Target, a C2 domain-containing protein from Entamoeba (possibly one domain of a longer chain): MKISVRLGEAQFEKSTKLTLNLSEVQICQGRFIIVQCGDQKFQSSTEKTSTPQFSDCFSINIVPSQRPMILFEYYETFIVKSSVYKAFVIIETNHLSYNKDVSQWIEFSNGGRLFVTLRLCN

Starting binder, a nanobody (VHH): EVQLVESGGGLVQTGGSLRLSCTASGSNFRIFGRGWYRQVPGTQYELVAGINIFGNKFYEDSVKGRFTISRDNAKNTLYLQMNSLKPEDTGMYYCAGWVLRIRKYSWGQGTQVTVSS

The two are predicted to dock like this:
Amino acid sequence: MKISVRLGEAQFEKSTKLTLNLSEVQICQGRFIIVQCGDQKFQSSTEKTSTPQFSDCFSINIVPSQRPMILFEYYETFIVKSSVYKAFVIIETNHLSYNKDVSQWIEFSNGGRLFVTLRLCN
Amino acid sequence: EVQLVESGGGLVQTGGSLRLSCTASGSNFRIFGRGWYRQVPGTQYELVAGINIFGNKFYEDSVKGRFTISRDNAKNTLYLQMNSLKPEDTGMYYCAGWVLRIRKYSWGQGTQVTVSS
Repeated sequence: MKISVRLGEAQFEKSTKLTLNLSEVQICQGRFIIVQCGDQKFQSSTEKTSTPQFSDCFSINIVPSQRPMILFEYYETFIVKSSVYKAFVIIETNHLSYNKDVSQWIEFSNGGRLFVTLRLCN
Repeated sequence: EVQLVESGGGLVQTGGSLRLSCTASGSNFRIFGRGWYRQVPGTQYELVAGINIFGNKFYEDSVKGRFTISRDNAKNTLYLQMNSLKPEDTGMYYCAGWVLRIRKYSWGQGTQVTVSS
């Protein structure tokens, strides 16, 4: 049994990190989402704008009686340093009905929003 | 209501160590996805270190190798071990965590860390 997770439109605030070290002036080059459930991890495409249109679709394997929590993590990328974790949201799946799409805007801890569609299926 | 209480801040010399603690309390809530944030006066809040609900840890690049995040789930306590401290680590350190039932981030009151040269 699986939970299908389809990513859609997102809205993130533009971010600029100003540092006192001029070599560290950083402008966000891209944004991506990590979707995690237990040990299962999925990474979206990296999108350049603050209002991206994701089209990624992930399949999470579950035990038929299981209704797990799903973690969404928001990352920003930069030219000369590691990707930076910015925000997250956790959603419960206990409301999913078999073979029925549930679509919703989810709100990250920083106020960013992502449209997701979940489906409990075989 | 969920309460986060930080402790362990203080004044320390460059090269010294501090261990921050953050204890979560409150009826009928659990904190998920915990992290330490810092604010240098006149700057934005920055995530220093965090643990997600599945136990994955992450660190800001400037603290990697020097800071270690950990948790004790039985005590609802999050720790930040801060080694090899530098003056640029000076700031107010906040513990924060996700409260699933209300879908909001809960913040502590902060603990001051001051690193003298």

The site lies mainly on the target's strands, where M69, L71, Y85, F88 and I90 offer hydrophobic surface alongside the polar Q36, E73 and E92. In the starting complex, the nanobody's CDR2 covers the region around target Q36 and L71, while CDR3 reaches target F88, I90 and E92. All structures and changes in binding described here come from computation, and none has been measured.

Residues are numbered sequentially along each chain, without an antibody numbering scheme, and belong to the nanobody unless marked as the target's. Each candidate is made from the incumbent, the best design so far, and compared with it.

The first candidate combines N56T and F58L in CDR2, and its predicted affinity is lower. In the starting design, N56 hydrogen-bonds to target Q36 and F58 rests against target Y85. Threonine has a shorter polar reach and leucine lacks a flat ring, so either interaction could suffer. The candidate cannot be placed reliably on the target, leaving its contacts unknown.

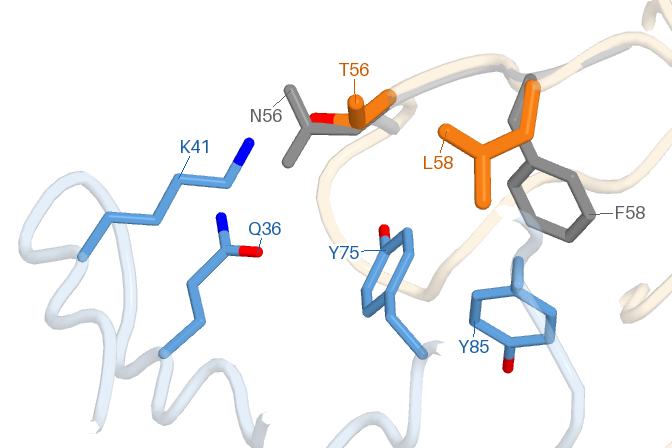
N56T and F58L overlaid on the earlier design's pose near target Q36, K41, Y75 and Y85, with old side chains in gray, new ones in orange and target residues in blue. These views use one predicted model apiece and draw its polar contacts as dashes; the description keeps to bonds found in a majority of the models.

At the same positions, N56H with F58A is predicted to be deleterious. Alanine removes the ring that meets target Y85, and histidine puts a bulkier group where the amide meets target Q36. No dependable model of the complex emerges to show which matters more.

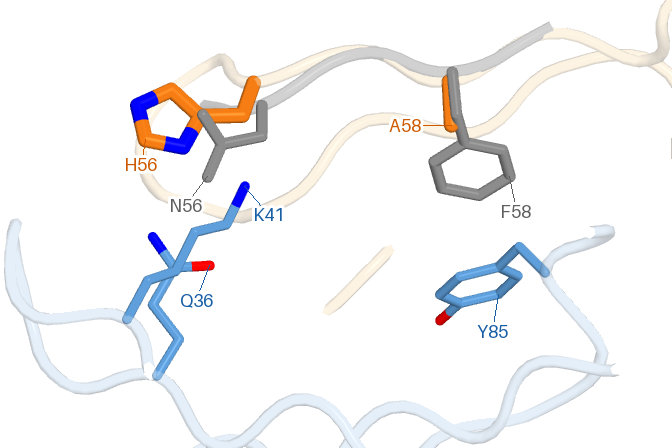
N56H and F58A laid onto the earlier pose, with target Q36, K41 and Y85.

Pairing N52D in CDR2 with Y105R in CDR3 lowers predicted affinity and leaves the binding mode uncertain. N52 hydrogen-bonds to target Q36 and E73 and lies against target L71, while Y105 contacts target F88 and S109. Both mutations introduce charge beside hydrophobic surface, and the aspartate would also face a glutamate.

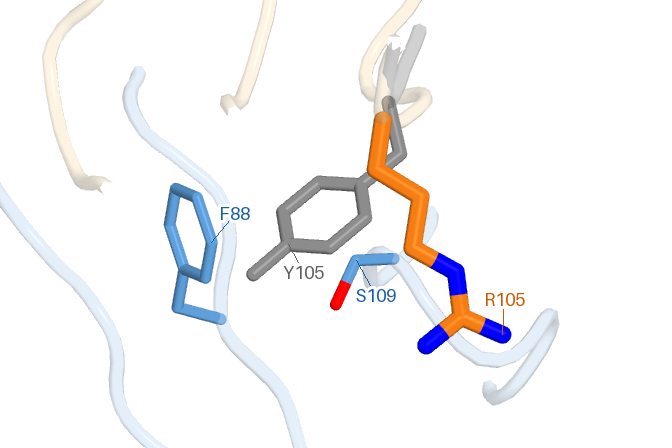
Y105R superimposed on the earlier pose beside target F88 and S109.

For I53N with F58V, both in CDR2, predicted affinity is lower, and no clear docking position is found. I53 sits on target M69, L71 and I90, a nonpolar patch that probably offers an amide little in return for shedding its water. Valine at 58 also gives up the aromatic contact with target Y85, so the loss cannot be assigned to either mutation.

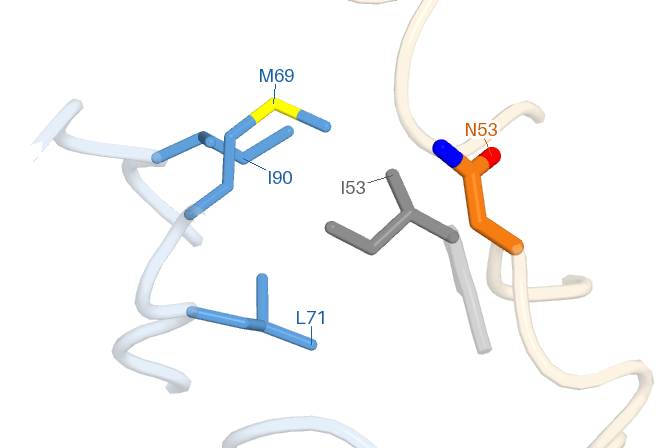
I53N placed on the earlier pose among target M69, L71 and I90.

F58H on its own is predicted to be beneficial. Like phenylalanine, histidine lies against target Y85, but it also forms a hydrogen bond with target E73. The gain plausibly comes from keeping a flat ring while adding a nitrogen that can donate to the nearby carboxylate. This candidate becomes the incumbent, and H58 is carried forward.

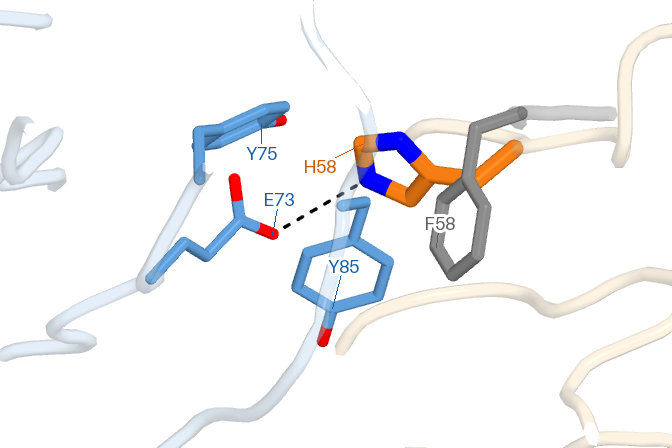
F58H with target E73, Y75 and Y85.

With N52D alone, predicted affinity is much lower and the pose is unresolved. Aspartate has nearly the shape of asparagine, but it cannot ordinarily donate a hydrogen bond and would put negative charge beside target E73. The result suggests that the contacts of N52 with target Q36 and E73 depend on the chemistry of its neutral amide.

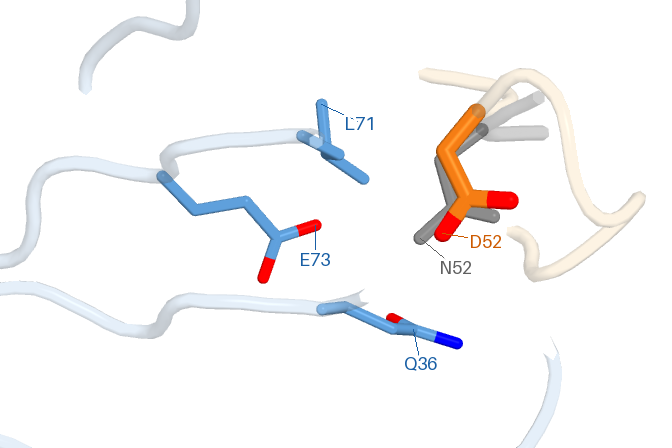
N52D with target Q36, L71 and E73.

I53Q is predicted to be strongly deleterious. In the incumbent, the isoleucine contacts target L71 and I90, whereas the glutamine variant has no trustworthy placement. A longer side chain with a polar tip seems poorly suited to this hydrophobic patch, in keeping with the earlier candidate that carries asparagine here.

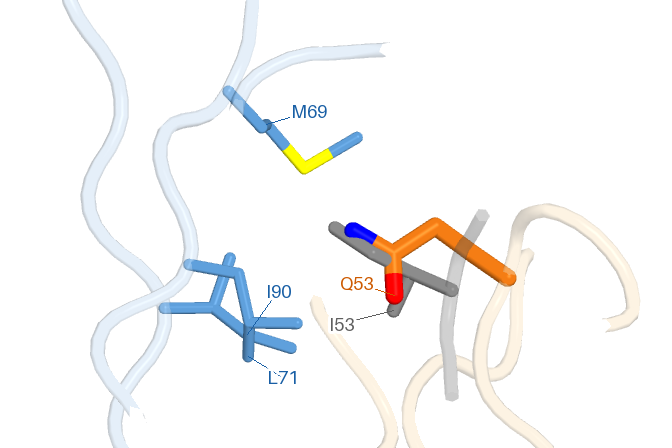
I53Q overlaid on the earlier pose near target M69, L71 and I90.

Predicted affinity falls sharply with N52G, and the model settles on no reliable complex. Glycine removes the side chain that bonds to target Q36 and E73 and touches target L71, and it may also loosen CDR2. Since it adds no charge, avoiding repulsion at this position appears insufficient: the amide itself seems to be needed.

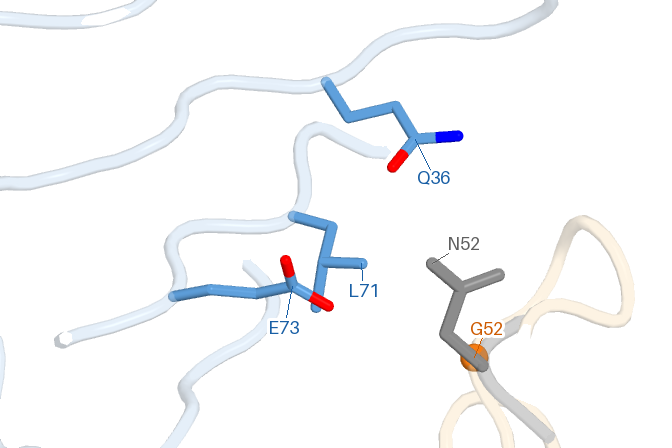
N52G with target Q36, L71 and E73.

The candidate carrying Y105D has much lower predicted affinity. The tyrosine lies against target F88 and S109, but how the aspartate variant would dock remains unclear. A small, strongly hydrated carboxylate may be costly next to the ring of target F88, or it may disturb the conformation of CDR3.

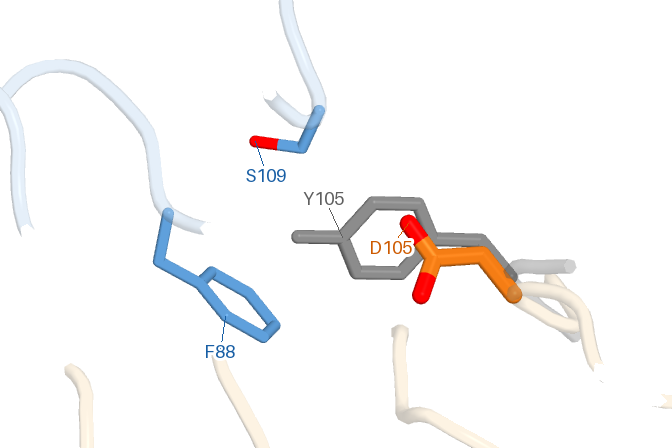
Y105D laid onto the earlier pose beside target F88 and S109.

G33Y in CDR1 with L100F in CDR3 is predicted to be neutral. G33 only grazes target F88, whereas Y33 lies against both target Y85 and F88; F100 contacts target E92, as the leucine does. The nanobody shifts on the target, and framework D61 gains hydrogen bonding to target S82, including its backbone. These added contacts bring no net predicted benefit, and neither mutation is retained.

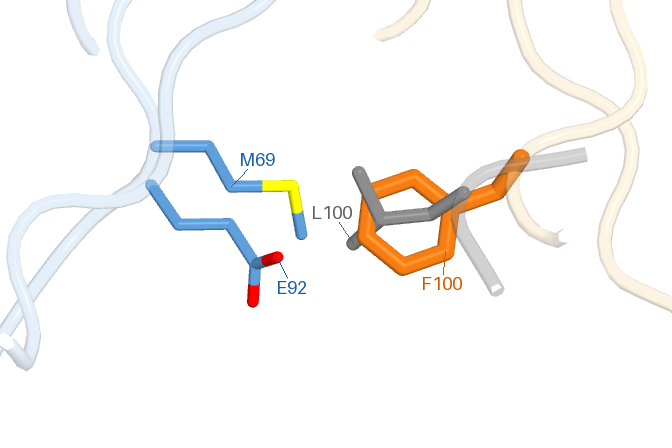
L100F with target M69 and E92.

Together, N52F and F54P in CDR2 make predicted affinity much lower, with no credible pose. Phenylalanine cannot reproduce the hydrogen bonds of N52 to target Q36 and E73. Proline removes the F54 ring, which spreads across target Q36, C37, G38 and L71, and it constrains the loop backbone. Either change could account for the loss.

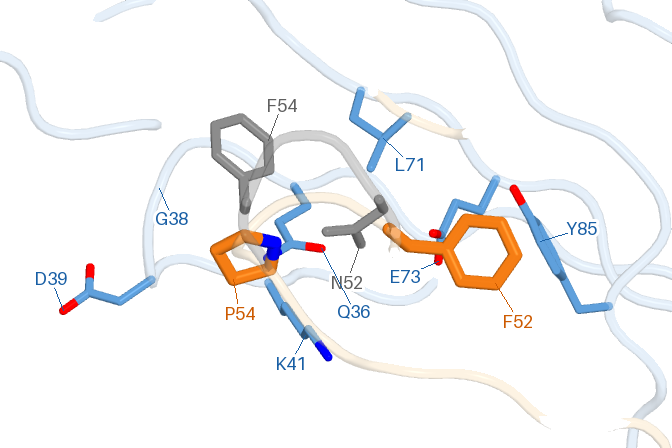
N52F and F54P superimposed on the earlier pose, with target residues including Q36, G38, L71 and E73.

F54S combined with W98F in CDR3 is predicted to be highly deleterious. Serine is too small to cover the surface that F54 occupies around target G38 and L71, and phenylalanine offers less area than W98 to target F88 and I90. The complex is too uncertain to inspect, and this pairing says little about W98F by itself.

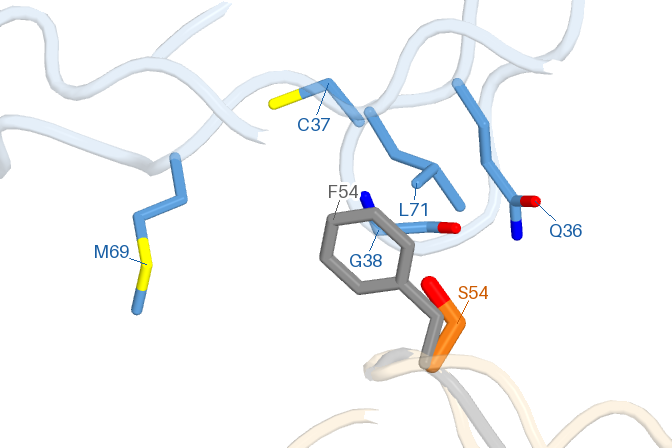
F54S placed on the earlier pose near target Q36, C37, G38, M69 and L71.

When F54N is made alone, predicted affinity is far lower and the nanobody's position is poorly defined. This isolates the importance of residue 54. Target G38 has no side chain, so a broad ring can probably lie close to the backbone there while still reaching target L71, which a small polar amide would do poorly.

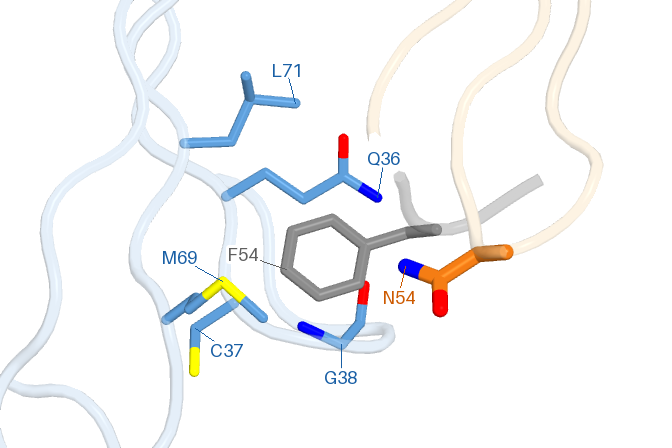
F54N overlaid on the earlier pose near target Q36, C37, G38, M69 and L71.

G33N with W98Y gives much higher predicted affinity. N33 makes firm contact with target F88, which glycine scarcely reaches. Y98 keeps the contact with target F88, though in this model it lacks the tryptophan's contact with target I90. A larger residue at 33 and a smaller ring at 98 may fit together better around target F88, but the contacts do not readily explain so large a gain, and neither mutation is tested alone. Both pass into the new incumbent.

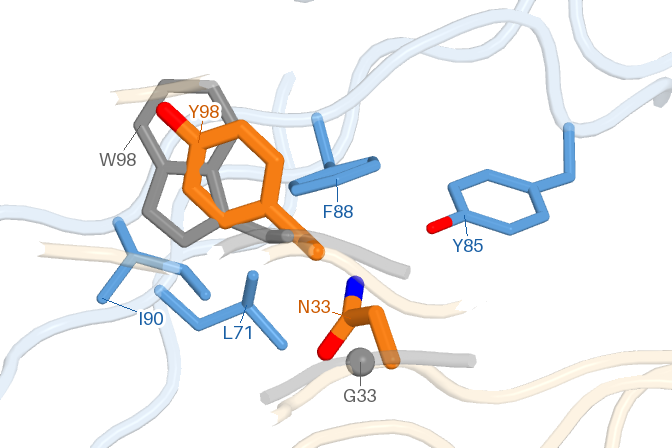
G33N and W98Y with target L71, Y85, F88 and I90.

Predicted affinity is higher with F32V in CDR1 and Y105L in CDR3. In the incumbent, F32 contacts target M69 and I90, and Y105 contacts target L18 and F88. After mutation, V32 only brushes target I90 and L105 has no persistent contact with the target.

The gains appear elsewhere in CDR3: L100 exchanges its contact with target E92 for one with target M69, and R103 forms a salt bridge with target E92. Removing the bulky rings may let the loop settle with its leucine on nonpolar surface and its arginine at the acid. This also suggests that the earlier cost of Y105D reflects its charge more than the missing ring. The pair is carried forward as the incumbent.

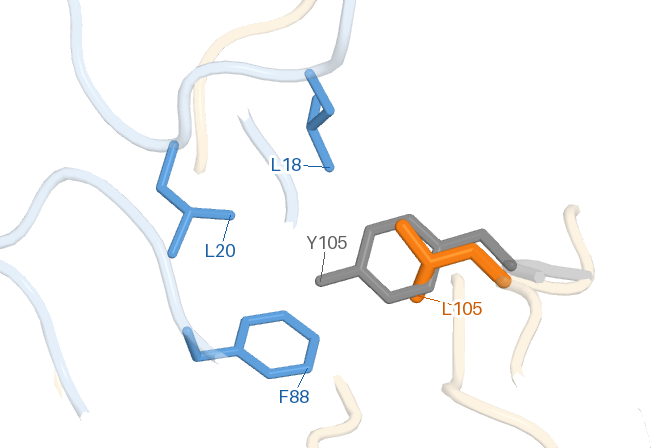
Y105L with target L18, L20 and F88.

I53V with L105I leaves predicted affinity essentially unchanged. Valine preserves the isoleucine's contacts with target M69, L71 and I90, consistent with a preference for a branched hydrocarbon at 53. I105 gains contact with target F88, while L100 loses contact with target I90, and these changes may offset each other. The incumbent keeps I53 and L105.

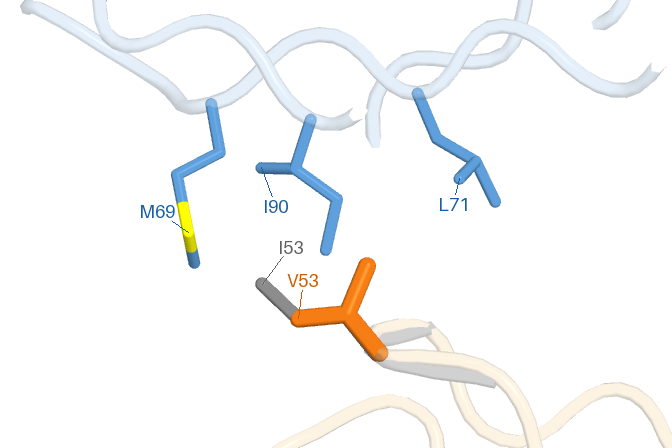
I53V with target M69, L71 and I90.

The combination of N56H and Y98S is predicted to be severely deleterious, and it yields no well-defined complex. In the incumbent, N56 hydrogen-bonds to target Q36 and Y98 lies against target F88 and I90. Serine would leave much of that hydrophobic surface uncovered, and histidine may not reproduce the amide's bond. N56H occurs only alongside the removal of an aromatic ring, so its own effect remains unknown.

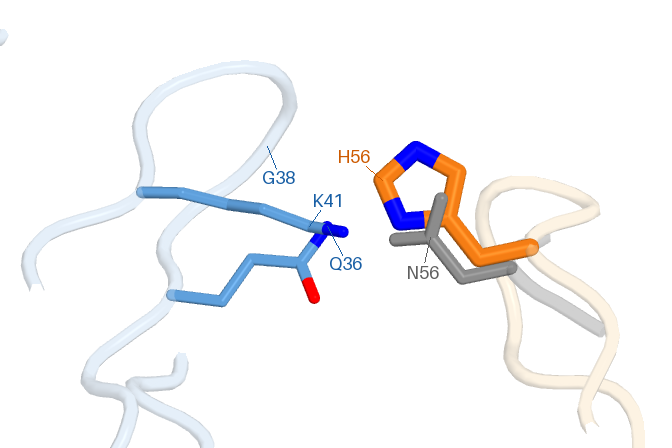
N56H laid onto the earlier pose near target Q36, G38 and K41.

With F54I and H58W, predicted affinity is far lower and the orientation on the target is in doubt. Isoleucine is hydrophobic but lacks the flat face that F54 presents to target Q36, C37, G38 and L71. Tryptophan may be too large for the place where H58 meets target E73 and Y85. Both explanations are plausible, and the candidate does not separate them.

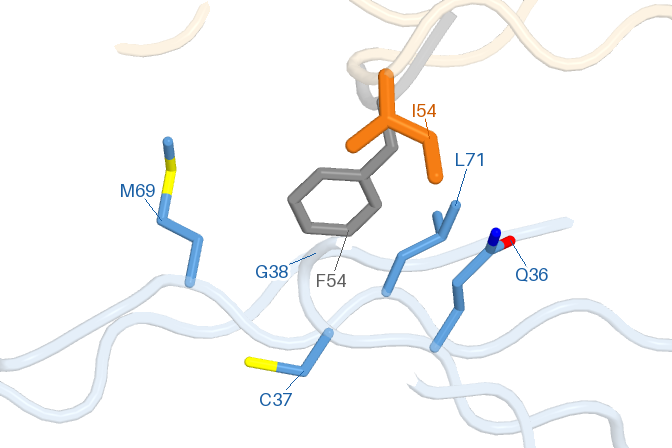
F54I with target Q36, C37, G38, M69 and L71.

The best design overall carries F32V, G33N, F58H, W98Y and Y105L. Its predicted affinity is much higher than that of the starting nanobody, and its interface is modelled with confidence.

Final sequence: EVQLVESGGGLVQTGGSLRLSCTASGSNFRIVNRGWYRQVPGTQYELVAGINIFGNKHYEDSVKGRFTISRDNAKNTLYLQMNSLKPEDTGMYYCAGYVLRIRKLSWGQGTQVTVSS

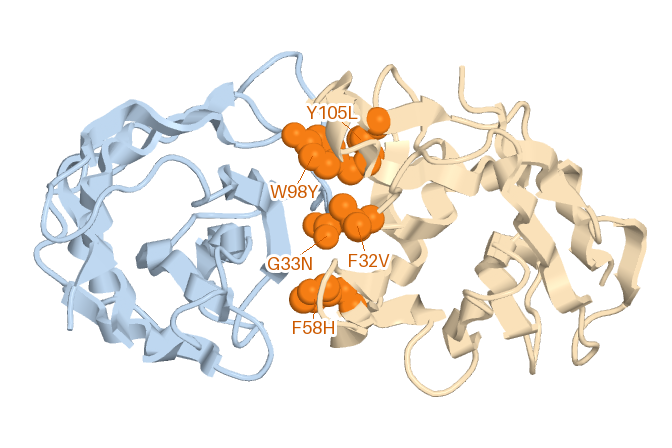
The whole final complex, with the target in pale blue, the nanobody in pale orange and side chains that differ from the start as orange spheres.

Against this target, the predictions favor a CDR2 that closely matches the mixed polar and hydrophobic surface. They favor an amide at 52 for target Q36 and E73, a branched hydrophobic residue at 53 for target M69, L71 and I90, and phenylalanine at 54 over target Q36 to G38 and L71. Histidine at 58 serves both target E73 and Y85. N56 maintains a hydrogen bond to target Q36, although its contribution is never isolated.

Around target F88, the favored combination is asparagine at 33 with tyrosine at 98. Aliphatic residues at 32 and 105, favored as a pair, accompany an arrangement in which L100 covers target M69 and I90 and R103 pairs with target E92. The framework, unchanged throughout, completes the interface, with Y37 and W107 on target L18, V40 on target L22 and L47 on target Y85.

The predictions argue against replacing the amide at 52, placing polar side chains at 53, removing the ring at 54 or putting an acid at 105. Candidates with nonaromatic residues at 58 or 98 also fare poorly, though always in combination with another mutation. Added bulk and extra contacts do not by themselves ensure higher predicted affinity; the favored design puts hydrophobic side chains on the nonpolar strand surface and hydrogen-bond donors or positive charge at the target's glutamates.